The starting design is a 115-residue nanobody modelled against the Glu S. griseus protease inhibitor from flowering plants. All structures and binding effects here are computed, not observed in experiments.

Target sequence: MTDVCSDTGKSSWPELVGISGEVAVQIIVRENPKVRSTIVKEGMMVTMDFRCDRVRVWVDKYGIVKDIPQIG

Starting design: QVQLQESGGGLVQAGGSLRLSCAASGSIIGVLAMTWYRQAPGKQREWVATMFDDGDLLYASSVEGRFTLSRDNAKNTVYLQMNSLKPEDTAVYYCNLLTKKGPYWGQGTQVTVSS

Backbone model:
């Protein structure tokens, strides 16, 4: 992972599991301004590509972060 | 260790106002945000409003225009001013402090809005 994405800064946010996705996306971009962050609801189809400037925040049907957000 | 204490809940008639307080104490390092959630009986916890460490505010659409966050840095306390209260605002309100080491939760304060 790090060999593909040089100098991306913080790349993983395990501390955000269990909080509102609305809050999580804002924390992510504040801590790493090089990324864009978006909420993805569980069960939604996404592209299988990898990006160094993207953090998907997977939420349950109640909008609560369910997986560790990370660059990819 | 971080402790959070909510206060200011109570019984109020529809259209009334309450001010909730969340006081934080202990070894508070790396604060990212302080958030209010609420949970009504038989329902899932709902995000209400957040103050980020830079002072920016974010509100759920259901409360925007009626609820206002503010802060007293000298007391490590965040306030939620709740105006124009409705029966659907009835819930236990929880304070959450998000730090770089993870979240901390208060025990909650009951808000009951009668029609």

Numbering runs sequentially along each chain, and residues belong to the binder unless called the target's. In CDR2, Phe52 rests on the target's helical Gln26, Ile27 and Arg30, while Asp54 and Asp56 form salt bridges to that arginine. Leu32 in CDR1 and Leu98 in CDR3 also meet target Ile27. From the framework, Tyr37 hydrogen-bonds to the backbone of target Ser20, Trp47 covers target Ser20, Glu22 and Val23, and Gln44 touches target Tyr62.

Leu32 lies against target Ile27 and Glu31. How does lysine in its place affect complex formation?

Prediction: Complex formation is favoured, and this mutant becomes the best design so far. Lys32 keeps those contacts and forms salt bridges with target Glu15 and Glu31, which probably outweigh repulsion from target Lys10 nearby.

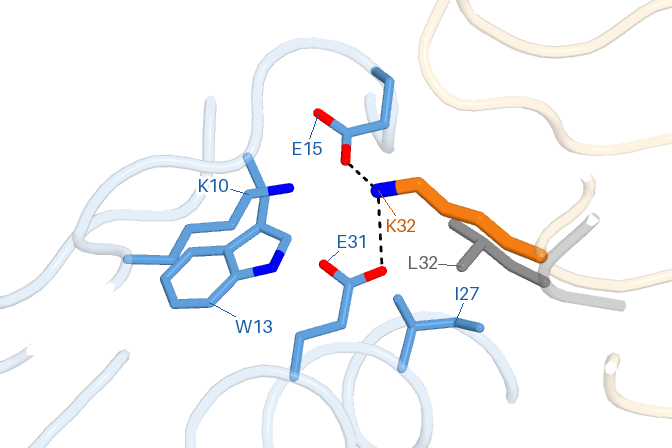
Lysine (orange) in place of Leu32 (gray), with target Lys10, Glu15, Ile27 and Glu31 in blue. These views use one predicted model apiece and draw its polar contacts as dashes; the discussion ignores those that don't recur across predictions.

Would you expect histidine in place of the salt-bridging Lys32 to loosen the binder's hold?

Prediction: Yes, it loosens greatly. His32 hydrogen-bonds to target Glu31 but loses target Glu15 and Ile27. Shorter and mostly uncharged, histidine seems to supply neither lysine's charge pairing nor the nonpolar contact that leucine also makes.

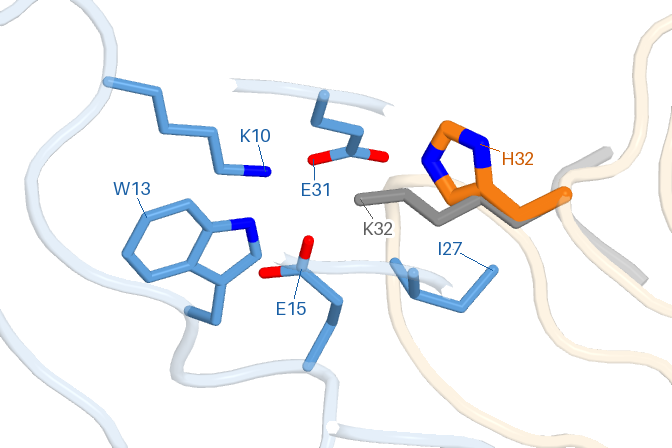
Histidine in place of Lys32, near target Glu15, Ile27 and Glu31.

Does aspartate in place of Phe52, which covers target Gln26, Ile27 and Arg30, impair binding?

Prediction: Yes, severely. The mutant cannot be placed reliably on the target. A small charged group is presumably a poor substitute for a broad nonpolar ring against this helix.

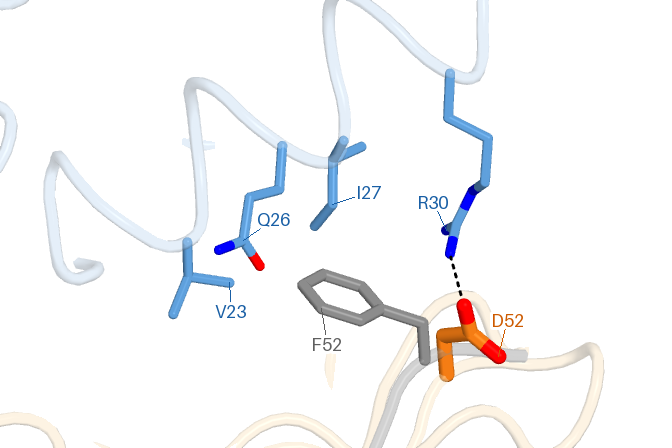
Aspartate in place of Phe52, near target Gln26, Ile27 and Arg30.

Thr35, Asn96 and Thr99 graze target Val23, Ile19 and Glu15, respectively. What happens with valine in place of Thr35, tryptophan in place of Asn96 and tyrosine in place of Thr99?

Prediction: Complex formation is strongly disfavoured. Val35 settles against target Val23 and Trp96 against target Ile19 and Ile27, while Tyr99 finds no lasting partner. Lys32 loses its packing against target Glu15 and Ile27, and Trp47 leaves target Ser20. The added bulk may disturb the fit, though no single substitution can be blamed.

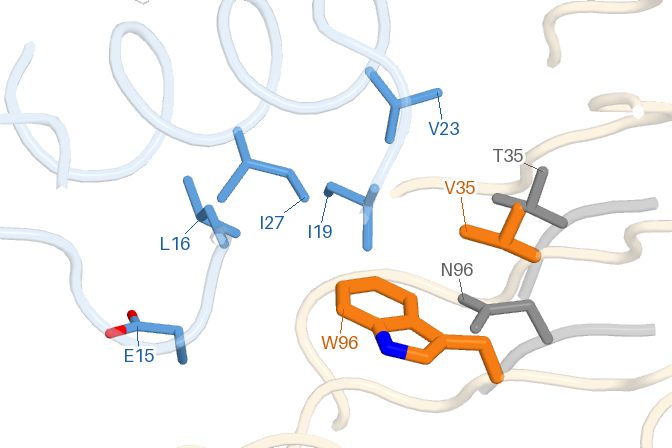
Tryptophan in place of Asn96 and valine in place of Thr35, near target Ile19, Val23 and Ile27.

Ile29 in CDR1 makes no lasting contact with the target. Would you expect serine in its place to loosen the hold?

Prediction: No, the hold is about the same. Ser29 also stays clear of the target, and the substitution is not kept.

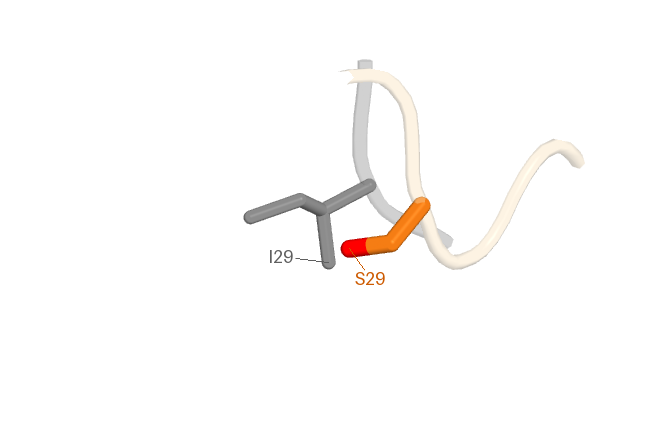
Serine in place of Ile29, with no target residue close enough to show.

Leu58 brushes target Gln26, Thr99 brushes target Glu15, and Pro103 rests on target Ile19. Do serine in place of Leu58, phenylalanine in place of Thr99 and tyrosine in place of Pro103 impair binding?

Prediction: Yes, binding is impaired. Ser58 hydrogen-bonds to target Gln26, Phe99 stays peripheral, and Tyr103 lies along target Val17 to Ile19, bonding to the valine's backbone. These gains apparently fail to offset packing lost between Lys32 and the target's glutamates, and between Thr50 and target Val23.

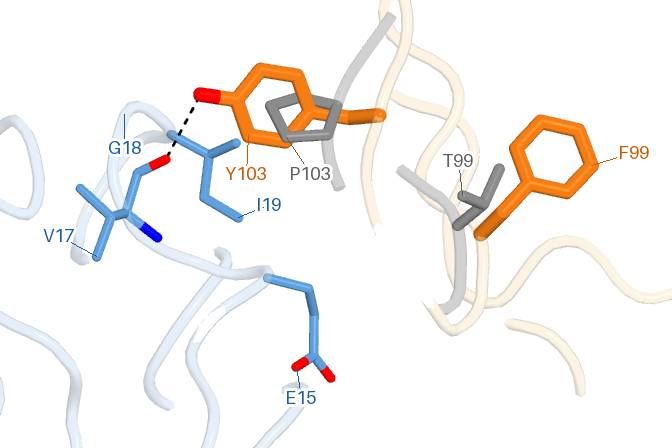
Tyrosine in place of Pro103 and phenylalanine in place of Thr99, near target Glu15, Val17, Gly18 and Ile19.

What does serine in place of Leu58, at the edge of target Gln26, do on its own?

Prediction: Complex formation is disfavoured. Ser58 only skims that glutamine, as leucine does, so the contacts do not explain the loss.

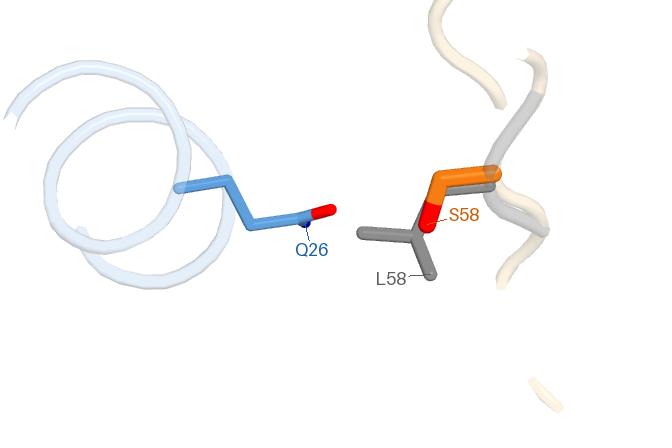
Serine in place of Leu58, beside target Gln26.

Would you expect glutamine in place of Phe52, the ring on the target's helix, to loosen the hold?

Prediction: Yes, it loosens greatly, and no dependable binding arrangement emerges. Glutamine is neutral, so losing the ring, more than gaining a charge, probably explains the aspartate result too.

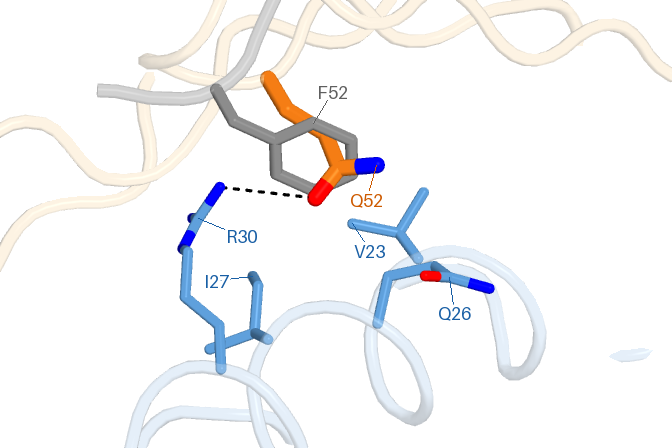
Glutamine in place of Phe52, near target Gln26, Ile27 and Arg30.

Phe52 covers the target's helix, Lys100 grazes target Glu15, and Pro103 meets target Ile19. Does tyrosine in place of Phe52, with arginine in place of both Lys100 and Pro103, impair binding?

Prediction: Yes, severely, leaving the binder's position uncertain. The added hydroxyl or either bulky arginine could be responsible.

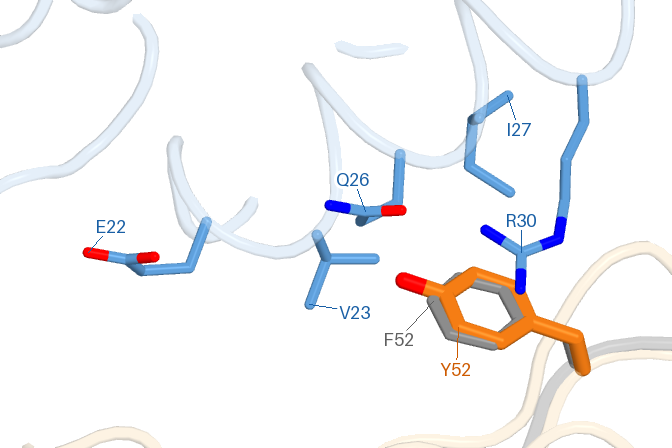
Tyrosine in place of Phe52, overlaid on the earlier design's pose near target Gln26, Ile27 and Arg30.

Lys32 bridges target Glu15 and Glu31, Asp53 has no steady partner, and Lys101 skims target Glu15. What follows from leucine in place of Lys32, threonine in place of Asp53 and serine in place of Lys101?

Prediction: Complex formation is disfavoured. Leu32 touches target Ile27 and Glu31 without salt bridges, while Thr53 and Ser101 stay off the target. Undoing the first substitution is the likely cost.

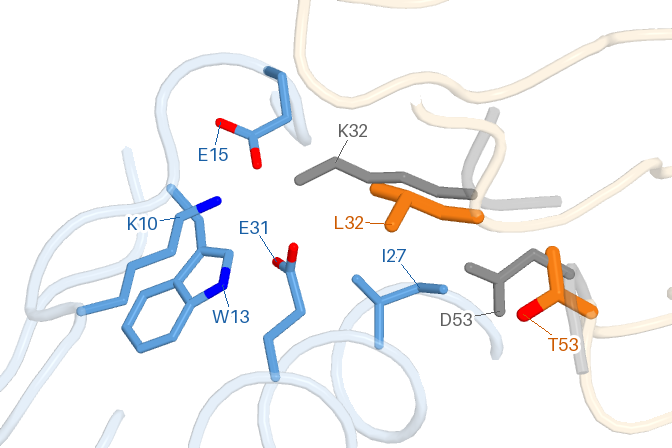
Leucine in place of Lys32 and threonine in place of Asp53, with target Glu15, Ile27 and Glu31.

Would you expect aspartate in place of Gly30, a CDR1 residue off the interface, to loosen the hold?

Prediction: No, the hold is essentially unchanged, probably because Asp30 does not engage the target either. Glycine stays.

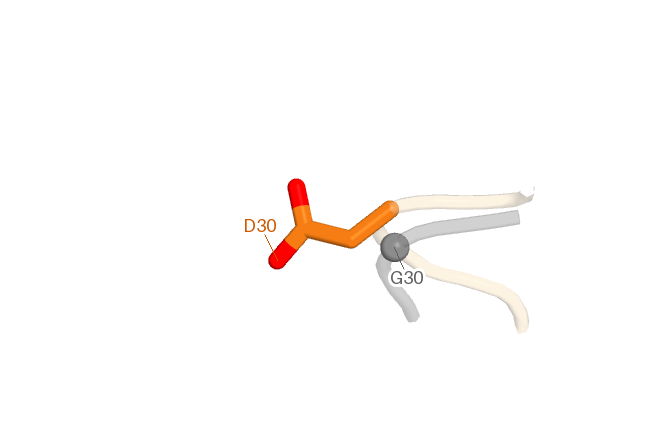
Aspartate in place of Gly30, with no target residue close enough to show.

Leu98 sits against target Leu16, Ile19 and Ile27, and Gly102 grazes target Glu15. Do methionine in place of Leu98, tyrosine in place of Gly102 and glutamine in place of the helix-covering Phe52 impair binding?

Prediction: Yes, severely, and no reliable complex emerges. Gln52 is very damaging alone, so this says little about the other substitutions.

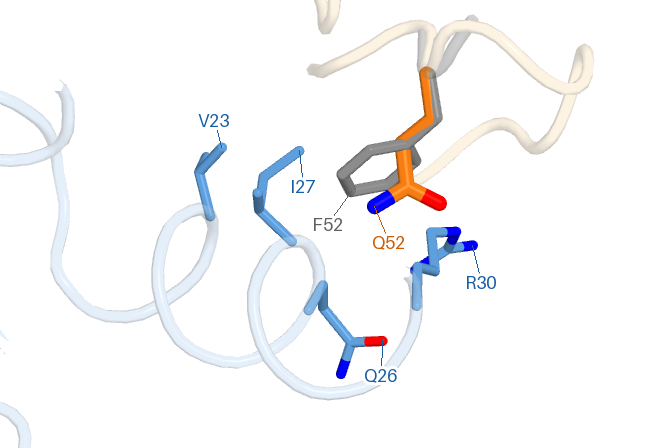
Glutamine in place of Phe52, overlaid on the earlier design's pose near target Gln26, Ile27 and Arg30.

How does asparagine in place of Pro103, which leans on target Ile19 from CDR3, affect complex formation?

Prediction: Complex formation is favoured, and Asn103 joins Lys32 in the best design so far. It keeps the contact with target Ile19 and hydrogen-bonds to the backbone of target Glu15 and Val17, while Leu98 gains contact with that glutamate. The amide can donate hydrogen bonds, as proline cannot, which likely suits this exposed backbone.

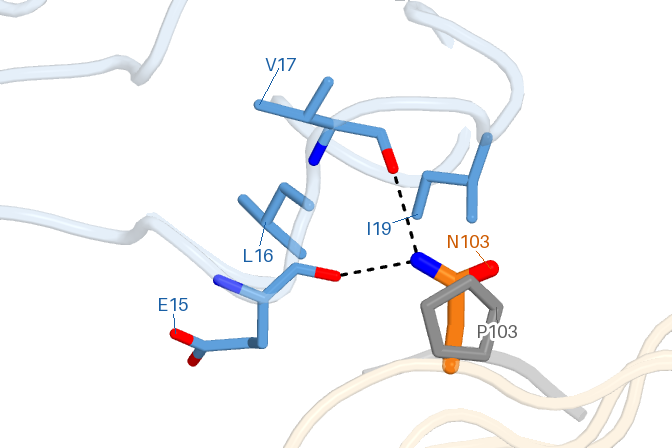
Asparagine in place of Pro103, near target Glu15, Leu16, Val17 and Ile19.

Leu98 now touches target Glu15, Leu16, Ile19 and Ile27. Would you expect phenylalanine in its place to loosen the hold?

Prediction: Yes, it loosens greatly. Phe98 reaches the same residues, but Asn103 loses its backbone hydrogen bonds and Lys32 leaves target Ile27. The larger ring may wedge the surfaces apart.

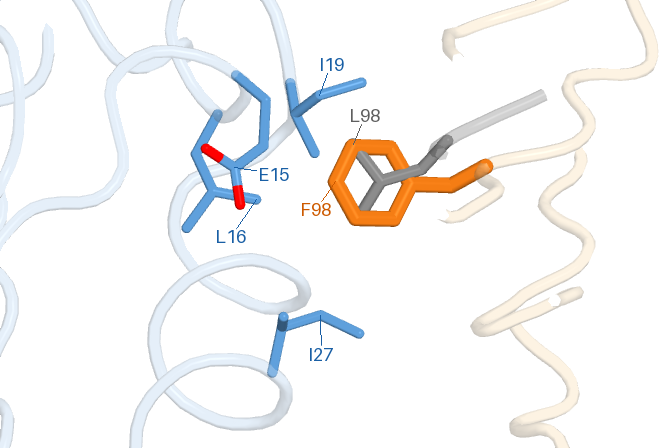
Phenylalanine in place of Leu98, near target Glu15, Leu16, Ile19 and Ile27.

Leu98 occupies that largely nonpolar patch, Thr99 brushes target Glu15, and Asn103 bonds to the target's backbone. Do lysine in place of Leu98, histidine in place of Thr99 and phenylalanine in place of Asn103 impair binding?

Prediction: Yes, severely, with no trustworthy placement of the binder. Burying a charge and removing the amide are both plausible causes.

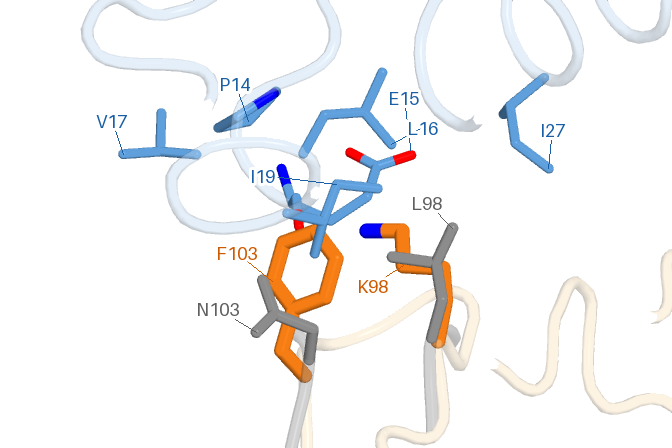
Phenylalanine in place of Asn103 and lysine in place of Leu98, overlaid on the earlier design's pose near target Glu15, Val17 and Ile19.

Ile29 is off the interface, Thr50 rests on target Val23, and Leu98 fills the same patch. What happens with threonine in place of Ile29 and valine in place of both Thr50 and Leu98?

Prediction: Complex formation is favoured, and all three substitutions enter the best design so far. Thr29 stays clear, Val50 only grazes target Val23, and Val98 keeps target Ile19 and Ile27. Ala33 gains target Ile27, and Trp47 trades contact with target Ser20 for a hydrogen bond to target Glu22. The smaller Val98 may allow closer seating, but its effect is not isolated.

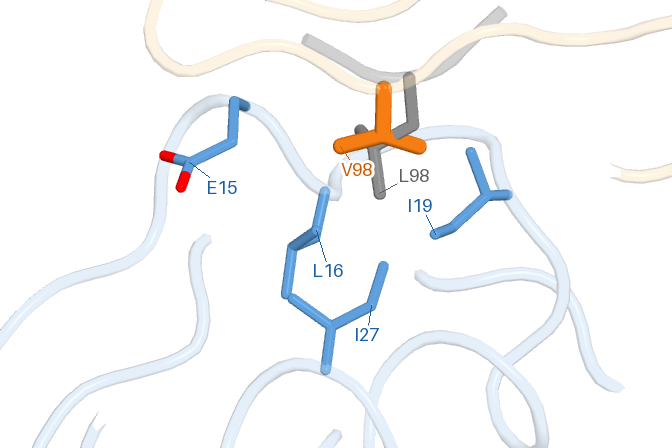
Valine in place of Leu98, near target Glu15, Leu16, Ile19 and Ile27.

Phe52, Asp54 and Asp56 all engage target Arg30. Would you expect tyrosine in place of Phe52, glutamate in place of Asp54 and serine in place of Asp56 to loosen the hold?

Prediction: Yes, it loosens greatly. Tyr52 keeps the ring's contacts and Glu54 the salt bridge, while Ser56 offers the arginine only a hydrogen bond. The lost charge or added hydroxyl may matter, but such similar contacts hardly explain so large a drop.

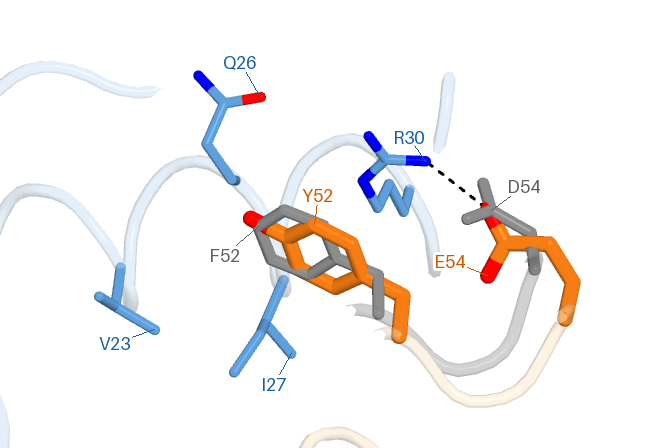
Tyrosine in place of Phe52 and glutamate in place of Asp54, near target Gln26, Ile27 and Arg30.

Lys32 pairs with target Glu15 and Glu31, Asn96 skims target Ile19, and Gly102 skims target Glu15. Do methionine in place of Lys32, threonine in place of Asn96 and tyrosine in place of Gly102 impair binding?

Prediction: Yes, severely, and the complex cannot be modelled with confidence. Methionine's inability to form salt bridges probably contributes, and the other substitutions may distort CDR3.

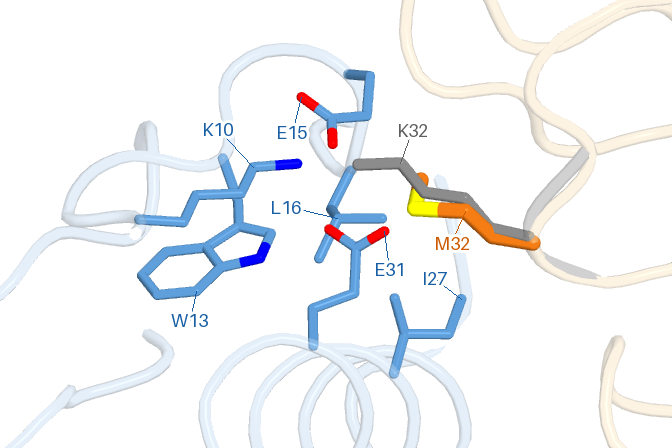
Methionine in place of Lys32, near target Glu15, Ile27 and Glu31.

The best design overall carries Thr29, Lys32, Val50, Val98 and Asn103. It is predicted to bind far better than the start, with a confidently modelled interface.

Final design: QVQLQESGGGLVQAGGSLRLSCAASGSITGVKAMTWYRQAPGKQREWVAVMFDDGDLLYASSVEGRFTLSRDNAKNTVYLQMNSLKPEDTAVYYCNLVTKKGNYWGQGTQVTVSS

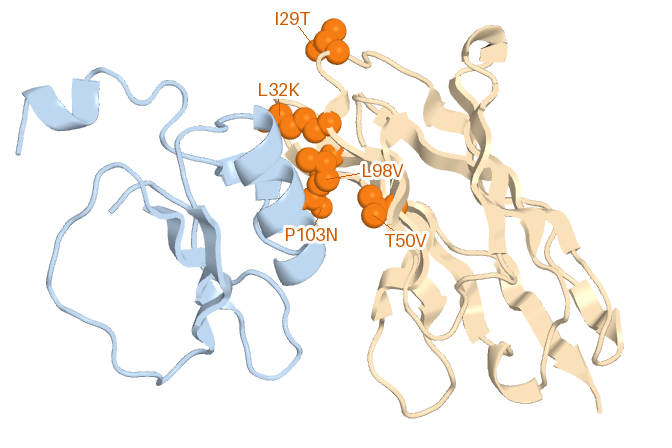
The final complex, with the target pale blue, the binder pale orange and side chains that differ from the start as orange spheres.

Against this target, the predictions favour phenylalanine at position 52 on the target's helix, aspartates at 54 and 56 beside target Arg30, and lysine at 32 between target Glu15 and Glu31. In CDR3, they favour a modest aliphatic side chain at 98 against target Ile19 and Ile27, and asparagine at 103 to bond with the target's backbone. Tyr37, Gln44, Trp47 and Leu58 support the interface, while positions 29 and 30 appear tolerant. The predictions argue against polar replacements for the ring at 52, removing the charge at 32, serine at 58, and bulk in CDR3 that costs existing contacts.